# Editing a nanobody against the KH-like domain of Der

The target is the KH-like domain of the GTPase Der from Helicobacter pylori. The site spans a helix, neighbouring strands and their loops, offering hydrophobic side chains, polar groups and exposed backbone. Every structure and binding outcome here is computed, not measured.

Target sequence: KRIPTSLLNSVINQATQKHPLPSDGGKLVKVYYATQFATKPPQISLIMNRPKALHFSYKRYLINTLRKEFNFLGTPLILNAKDKK

Starting nanobody, 126 residues: QVQLVESGGGLVQAGGSLRLSCAVSGRTSDIILVGWFRQAPGKEREFVAGITWSGSNTYVADSAKGRFTISRDNAKNSVYLQMDSLKPEDTALYYCAALVPLSGSSASFVQTKWYWGQGTQVTVSS

Here is the predicted structure of the unmutated complex.
Amino acid sequence: KRIPTSLLNSVINQATQKHPLPSDGGKLVKVYYATQFATKPPQISLIMNRPKALHFSYKRYLINTLRKEFNFLGTPLILNAKDKK
Amino acid sequence: QVQLVESGGGLVQAGGSLRLSCAVSGRTSDIILVGWFRQAPGKEREFVAGITWSGSNTYVADSAKGRFTISRDNAKNSVYLQMDSLKPEDTALYYCAALVPLSGSSASFVQTKWYWGQGTQVTVSS
Repeated sequence: KRIPTSLLNSVINQATQKHPLPSDGGKLVKVYYATQFATKPPQISLIMNRPKALHFSYKRYLINTLRKEFNFLGTPLILNAKDKK
Repeated sequence: QVQLVESGGGLVQAGGSLRLSCAVSGRTSDIILVGWFRQAPGKEREFVAGITWSGSNTYVADSAKGRFTISRDNAKNSVYLQMDSLKPEDTALYYCAALVPLSGSSASFVQTKWYWGQGTQVTVSS
């Protein structure tokens, strides 16, 4: 199953508005883009300024949000973060 | 503000190879990612491959893994898509696009925009 990219980015944006990413040593942690590059299993990359600051608990929050919104319940969903630089 | 010009498309037999080039010009300092997309007639435009502007990270769609390679020449503002083992289903108009932030922001999610090239046709005959 492939999520439309605009909808994927909208859902990630809403999730980060509801629960902002924690700062990393006083520095803002930002998401610039989300892209799904695989479907078996679904794999999504976030482009971030500080990908190492995407800790397990926040990653799980995003995964759970995506599973609910897009009906991936019971499906493995891979989410990773990549540096914009 | 950002301009992209694709080249390298053409007619090739199945199993053959093509190398697409994307010349990127204009205000390039803010580019996050350059990607290749394709659109076959009657289908939606789909992501094929992408590379961060620094060149440090690449992304390749499942349909292209093992066959297509994206790269960037650090000395040039050019991005390349090497397409090997081409199949008739790879026939499409291939677009280069650059992802750019719209403004600086304190928000956790940054608003962004894609700038698009005009496309280059790839036709794979059996």

Numbering runs sequentially along each chain, without an antibody scheme. At the start, the binder's CDR3 loop meets the target's helix and the stretch from Lys30 to Tyr33, CDR1 touches Tyr32 and Ile47, and CDR2 reaches Ser45 and the C-terminal tail. Each round edits the best design so far, called the current lead, and is judged against it.

## Round 1: leucine 99 to tryptophan

The binder's Leu99, in CDR3, rests against the target's Tyr33. Changing it to tryptophan brings a large predicted impairment of binding. The variant cannot be placed reliably on the target, so its contacts are unknown, though the double ring may be too bulky here. The starting design remains the current lead.

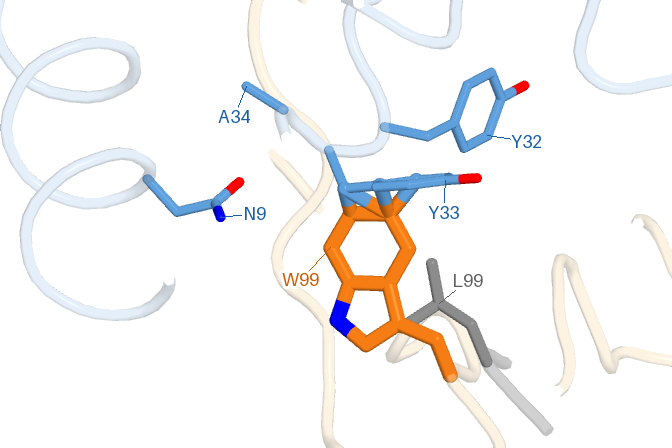
Leucine 99 to tryptophan near the target's Asn9, Tyr32, Tyr33 and Ala34, with the old side chain gray, the new one orange and target residues blue. Only one of the repeated predictions is pictured each time, with dashes for its possible hydrogen bonds; only those that persist from model to model count as bonds in the text.

## Round 2: valine 110 to isoleucine

The binder's Val110, in CDR3, lies against the target's Lys30 and Tyr32 and forms a backbone-to-backbone hydrogen bond with Val31. For predicted binding, isoleucine is detrimental. No dependable complex emerges, but a possible reason is that even one extra carbon disturbs the close approach of the backbones. Valine stays.

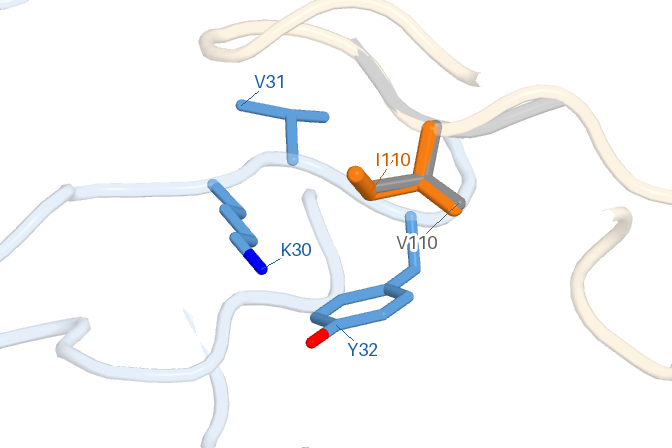
Valine 110 to isoleucine beside the target's Lys30, Val31 and Tyr32.

## Round 3: tyrosine 59 to leucine, alanine 107 to proline

The binder's Tyr59, in CDR2, contacts the target's Ser45 and Lys82, while Ala107 in CDR3 grazes Lys30. With leucine and proline in their places, the variant is predicted to bind tighter and becomes the current lead.

Leu59 keeps both partners and adds the target's Phe37, a natural match for an aliphatic side chain. Pro107 brushes Leu28, Val29 and Lys30 and may stiffen its loop. The binder's Leu33 loses the target's Ile47. This round cannot divide the credit between the edits.

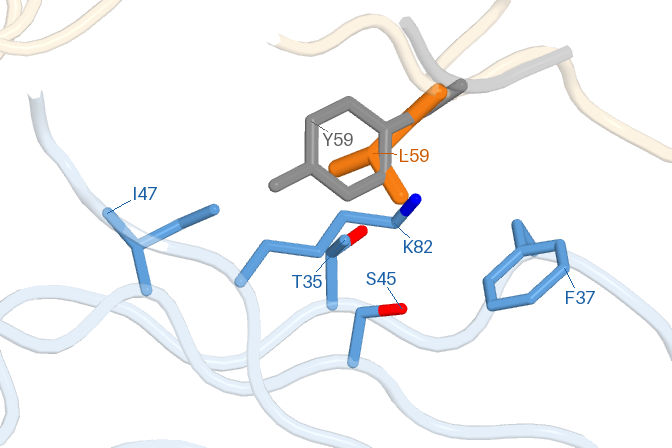
Tyrosine 59 to leucine among the target's Thr35, Phe37, Ser45, Ile47 and Lys82.

## Round 4: isoleucine 32 to valine, leucine 59 to tyrosine

The binder's Ile32, in CDR1, sits against the target's Tyr32, and Leu59 against Phe37, Ser45 and Lys82. According to the model, valine and tyrosine together likely diminish binding by a wide margin, and both are dropped.

Val32 keeps the target's Tyr32 and adds Ile47. Tyr59 gains Thr35 and Ile47 but gives up Phe37. That loss may matter, although either edit could be responsible.

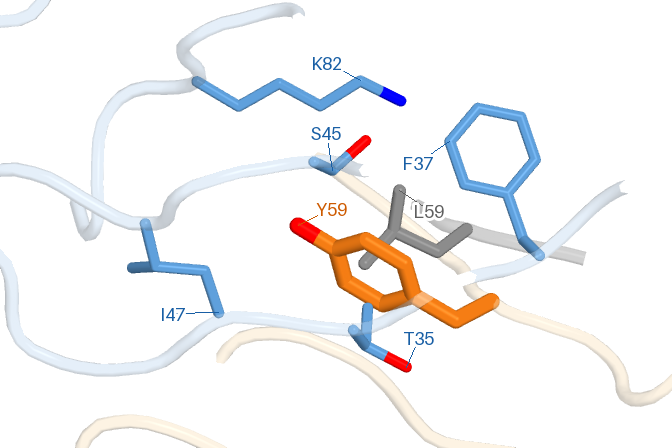
Leucine 59 to tyrosine with the target's Thr35, Phe37, Ser45, Ile47 and Lys82.

## Round 5: serine 54 to glutamate

The binder's Ser54, in CDR2, touches the target's Lys85 and hydrogen-bonds to its backbone. Glutamate has essentially no net effect on predicted binding, and serine stays.

Glu54 still lies against Lys85, but neither it nor the binder's Ser56 bonds to that backbone, and Leu59 loses the target's Ser45. A negative charge beside lysine might seem attractive, yet no salt bridge appears, perhaps because the chain end is mobile and exposed to water.

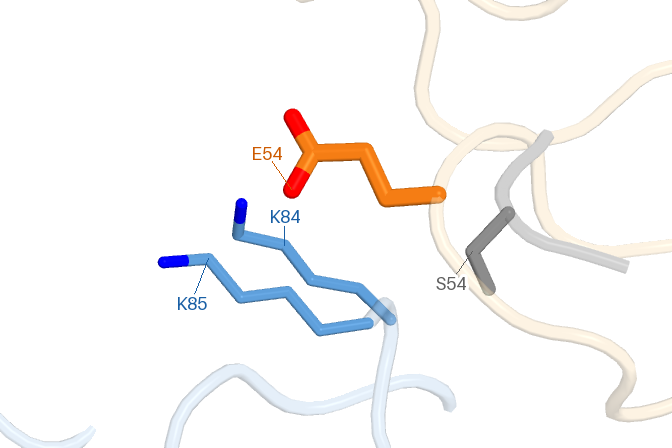
Serine 54 to glutamate near the target's Lys84 and Lys85.

## Round 6: serine 56 to tyrosine, glutamine 111 to tyrosine

The binder's Ser56, in CDR2, hydrogen-bonds to the backbone of the target's Lys85, and Gln111 in CDR3 just reaches Asn13. For predicted binding, the pair of tyrosines is about neutral, and neither is kept.

Tyr56 gives up the bond and only skims Lys85. Tyr111 gains a hydrogen bond to the target's Gln17, and the binder's Ser105 gains one to Lys30. These changes may cancel, or each may be worth little.

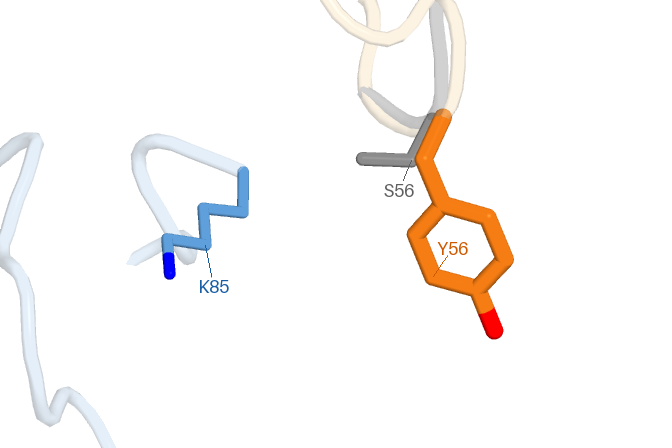
Serine 56 to tyrosine beside the target's Lys85.

## Round 7: serine 106 to asparagine

The binder's Ser106, in CDR3, makes only glancing contact with the target's Asn13 and Lys30. The asparagine variant is predicted to bind tighter and becomes the current lead.

Asn106 hydrogen-bonds to the backbone and side chain of the target's Asn13 and to Thr16, and rests against Gln17. Its amide reaches farther than serine's hydroxyl and can both donate and accept hydrogen bonds, which probably suits this polar face of the helix. The binder's Leu59 loses the target's Ser45.

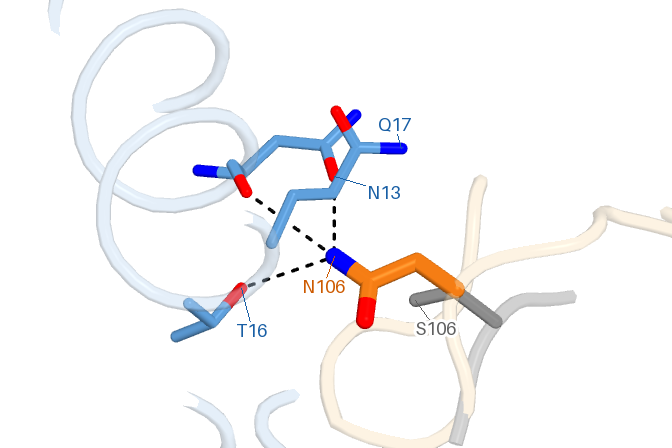
Serine 106 to asparagine against the target's Asn13, Thr16 and Gln17.

## Round 8: valine 34 to threonine, threonine 112 to phenylalanine

The binder's Val34, in CDR1, has no consistent target contact, while Thr112 in CDR3 lightly touches the target's Tyr32 and Tyr33. The model suggests that threonine at 34 with phenylalanine at 112 greatly diminishes binding, so the current lead stands.

The resulting complex is too uncertain to interpret. Added polarity at 34 could unsettle the nanobody, or the ring at 112 could crowd the interface.

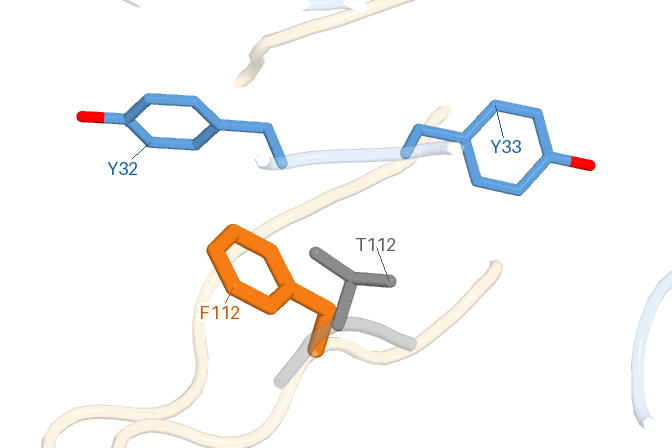
Threonine 112 to phenylalanine near the target's Tyr32 and Tyr33, with the variant laid onto the earlier design's pose.

## Round 9: asparagine 106 to serine, phenylalanine 109 to valine

The binder's Asn106 bonds to the target's helix, and Phe109, also in CDR3, nestles among Asn9, Ile12, Asn13 and Val31. With serine and valine substituted, predicted binding is impaired, and both edits are dropped.

Neither new residue holds a steady contact. The binder's Ser108 also loses the target's Thr16 and its bond to Leu21, and Leu59 loses Lys82. New contacts from the binder's Ile32 and Phe47 apparently fail to compensate. Round 7 already favors asparagine over serine, so valine's share is unclear.

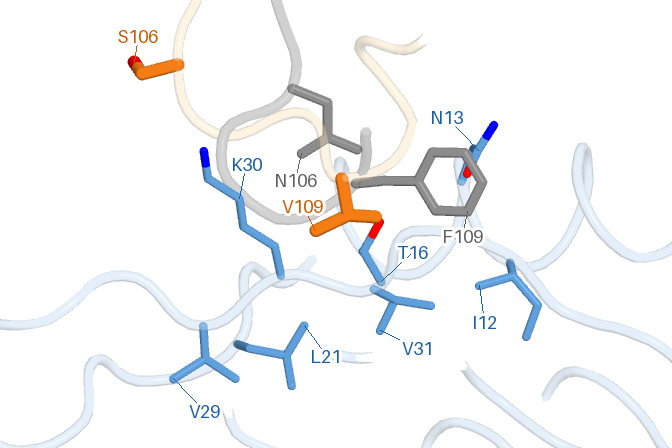
Phenylalanine 109 to valine and asparagine 106 to serine, with the target's Ile12, Asn13, Thr16, Leu21, Val29, Lys30 and Val31.

## Round 10: asparagine 57 to tyrosine, phenylalanine 109 to tyrosine

The binder's Asn57, in CDR2, touches the target's Lys82 and hydrogen-bonds to the backbone of Asp83, while Phe109 sits between the helix and Val31. Tyrosine at both positions is strongly detrimental to predicted binding, and neither is kept.

Tyr57 trades the Asp83 bond for one to Ser45 and contacts Ile47 and Lys82. The binder's Thr58 and Leu59 both lose their hold on Lys82. Tyr109 keeps the phenylalanine's neighbours, now hydrogen-bonding to Asn9. Either a displaced CDR2 or a hydroxyl in a partly hydrophobic pocket could explain the decline.

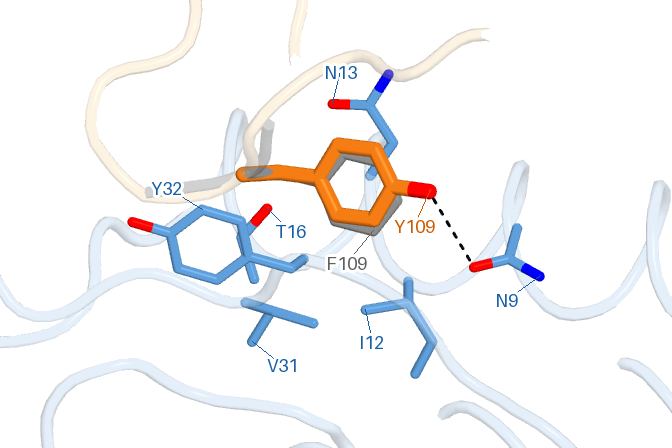
Phenylalanine 109 to tyrosine among the target's Asn9, Ile12, Asn13, Thr16, Val31 and Tyr32.

## Round 11: threonine 112 to phenylalanine

The binder's Thr112, which skirts the target's Tyr32 and Tyr33, now changes alone. The phenylalanine variant is predicted to bind far more weakly, and threonine stays.

Again there is no trustworthy placement. This edit is enough to account for round 8, leaving the effect at 34 unknown. Light contact apparently does not guarantee room for a ring.

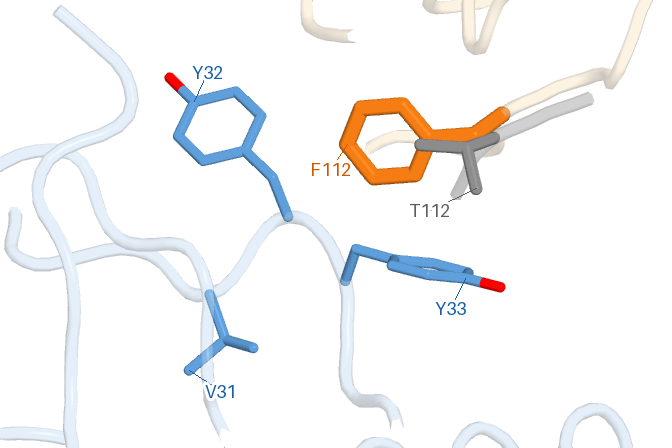
Threonine 112 to phenylalanine beside the target's Val31, Tyr32 and Tyr33, with the variant laid onto the earlier design's pose.

## Round 12: leucine 59 to tyrosine

In the current lead, the binder's Leu59 contacts the target's Phe37 and Lys82. According to the model, tyrosine alone likely diminishes binding, so leucine stays.

Tyr59 touches Ser45, Ile47 and Lys82 but misses Phe37. At the target's Tyr33, the binder's Trp114 gains a hydrogen bond and Leu33 loses contact. This isolated comparison supports a role for leucine in round 3, plausibly through a better fit near Phe37.

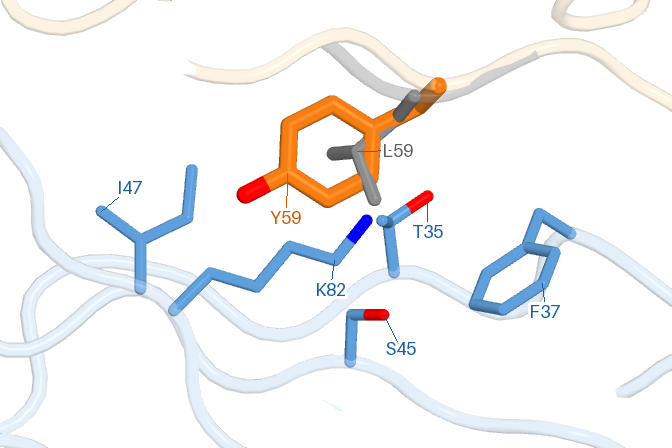
Leucine 59 to tyrosine near the target's Thr35, Phe37, Ser45, Ile47 and Lys82.

## Round 13: leucine 33 to glutamine, leucine 59 to glutamine

The binder's Leu33, in CDR1, leans on the target's Tyr33, and Leu59 on Phe37 and Lys82. Changing both to glutamine impairs predicted binding, and the leucines remain.

Gln33 shifts to the target's Ile47, while Gln59 keeps only Phe37. The binder's Ile32, Phe47 and Trp114 add contacts without rescuing the design. Polar amides probably suit these hydrophobic neighbours less well, though the two edits cannot be separated.

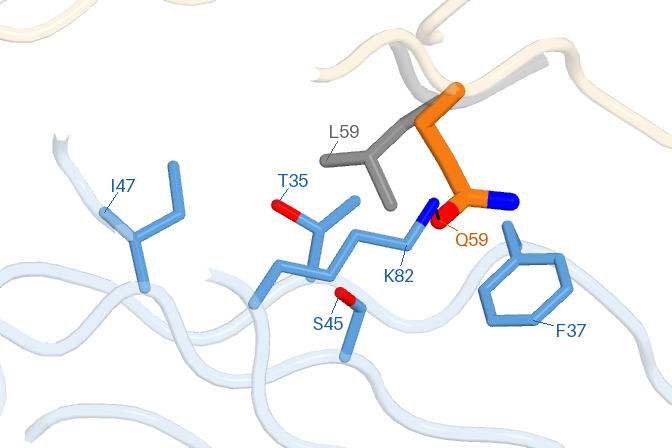
Leucine 59 to glutamine with the target's Thr35, Phe37, Ser45, Ile47 and Lys82.

## Round 14: phenylalanine 109 to glutamate

The binder's Phe109 occupies the space bounded by the target's Asn9, Ile12, Asn13 and Val31. For predicted binding, glutamate is highly detrimental, and phenylalanine stays. The variant finds no convincing position on the target. Losing the ring and placing a charge against Ile12 and Val31 would both be expected to be costly.

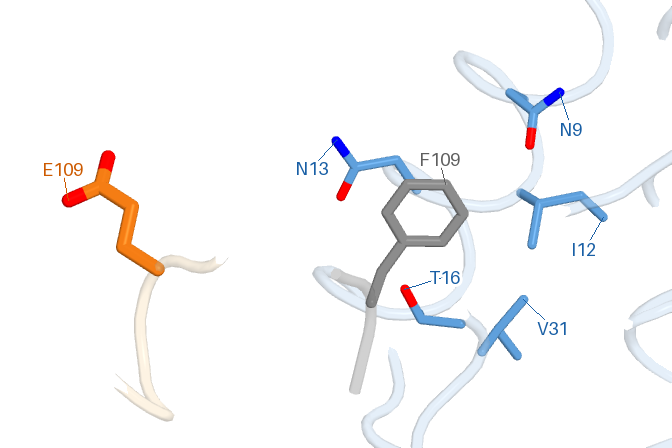
Phenylalanine 109 to glutamate among the target's Asn9, Ile12, Asn13, Thr16 and Val31, with the variant laid onto the earlier design's pose.

## Round 15: valine 110 to leucine

The binder's Val110 still contacts the target's Lys30 and Tyr32 and pairs with the backbone of Val31. The leucine variant is predicted to bind much more weakly, and valine stays.

Leu110 preserves the backbone bond and the Tyr32 contact but loses Lys30. Together with round 2, this suggests a position sized for valine, where extra hydrophobic bulk fits poorly.

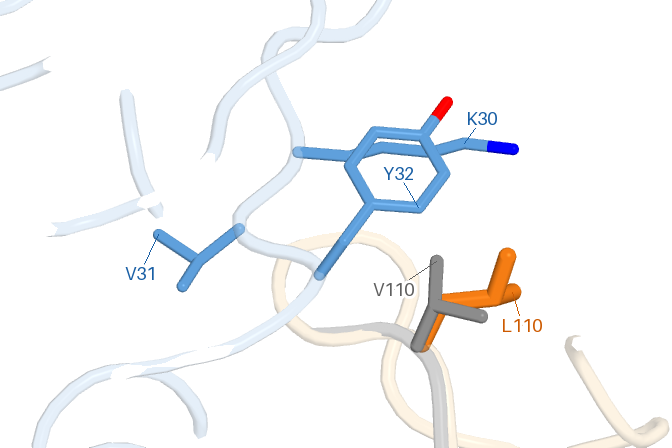
Valine 110 to leucine beside the target's Lys30, Val31 and Tyr32.

## Round 16: serine 56 to proline

The binder's Ser56 retains its hydrogen bond to the backbone of the target's Lys85. According to the model, proline likely enhances binding, and this variant becomes the current lead.

Pro56 loses the bond and only grazes Lys85, so contacts do not explain the gain. Proline may hold CDR2 in a favorable shape. Rounds 5 and 6 also suggest that this bond is dispensable.

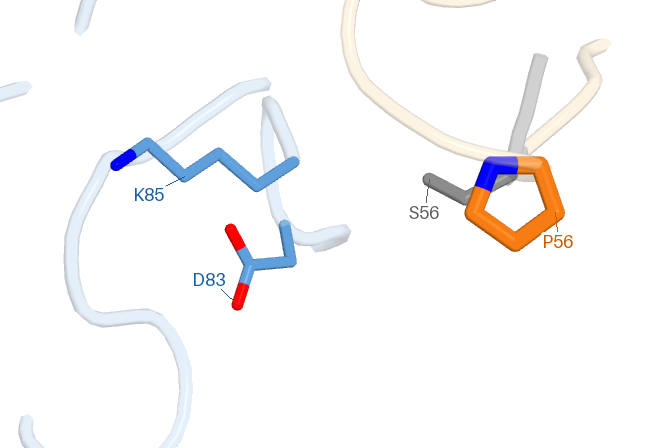
Serine 56 to proline near the target's Asp83 and Lys85.

## Round 17: serine 108 to lysine, threonine 112 to serine

The binder's Ser108, in CDR3, tucks against the target's Thr16 and Leu21 and hydrogen-bonds to the backbones of Leu21 and Val31. Thr112 brushes Tyr32 and Tyr33. With lysine at 108 and serine at 112, predicted binding is greatly impaired, and both are dropped.

Lys108 keeps both bonds and contacts Pro20, Leu21 and Leu28, but loses Thr16. The binder's Pro107 loses the target's Leu28, and Ser112 grazes only Tyr32. A long, charged side chain may crowd this hydrophobic loop, although the edit at 112 could also contribute.

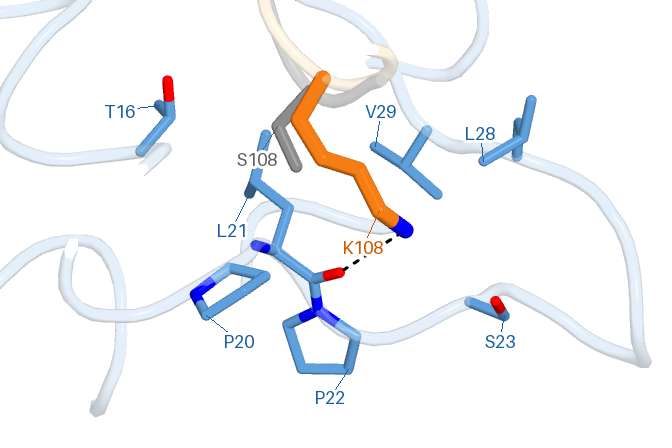
Serine 108 to lysine with the target's Thr16, Pro20, Leu21, Pro22, Ser23, Leu28 and Val29.

## What the target asks of a binder

The best design comes from round 16 and differs from the start by Pro56, Leu59, Asn106 and Pro107. It is predicted to bind far better than the starting nanobody, with a confidently modelled interface.

Final sequence: QVQLVESGGGLVQAGGSLRLSCAVSGRTSDIILVGWFRQAPGKEREFVAGITWSGPNTLVADSAKGRFTISRDNAKNSVYLQMDSLKPEDTALYYCAALVPLSGSNPSFVQTKWYWGQGTQVTVSS

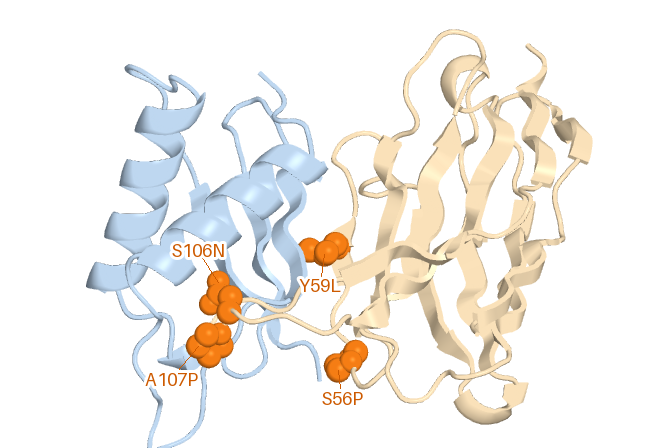
The final complex, with the target pale blue, the binder pale orange and the side chains that differ from the start shown as orange spheres.

The predictions favor a closely fitted CDR3. The binder's Ser108 and Val110 pair with the backbone of the target's Val31, and compact side chains appear to suit both positions. Between them, phenylalanine at 109 supplies a nonpolar ring against Ile12 and Val31. Asparagine at 106 matches the polar helix face at Asn13, Thr16 and Gln17. The binder's Leu33, Leu99 and Trp114 gather around the target's Tyr33, and framework Asp62 pairs with the backbone of Phe37.

In CDR2, the predictions favor proline at 56 and leucine over tyrosine at 59, although in the final model Leu59 contacts only the target's Lys82 and the binder's Lys65 covers Phe37. Asn57 and Thr58 hold the target's tail through hydrogen bonds. Proline at 107 is compatible with this interface, but its separate value is untested.

The predictions argue against tryptophan at 99, phenylalanine at 112, enlarging valine at 110 and a negative charge at 109. Lysine at 108, tyrosine at 57 or 109, and glutamine at 33 or 59 are suspect only on the evidence of paired edits. Throughout, side-chain fit appears to matter more than simply adding contacts.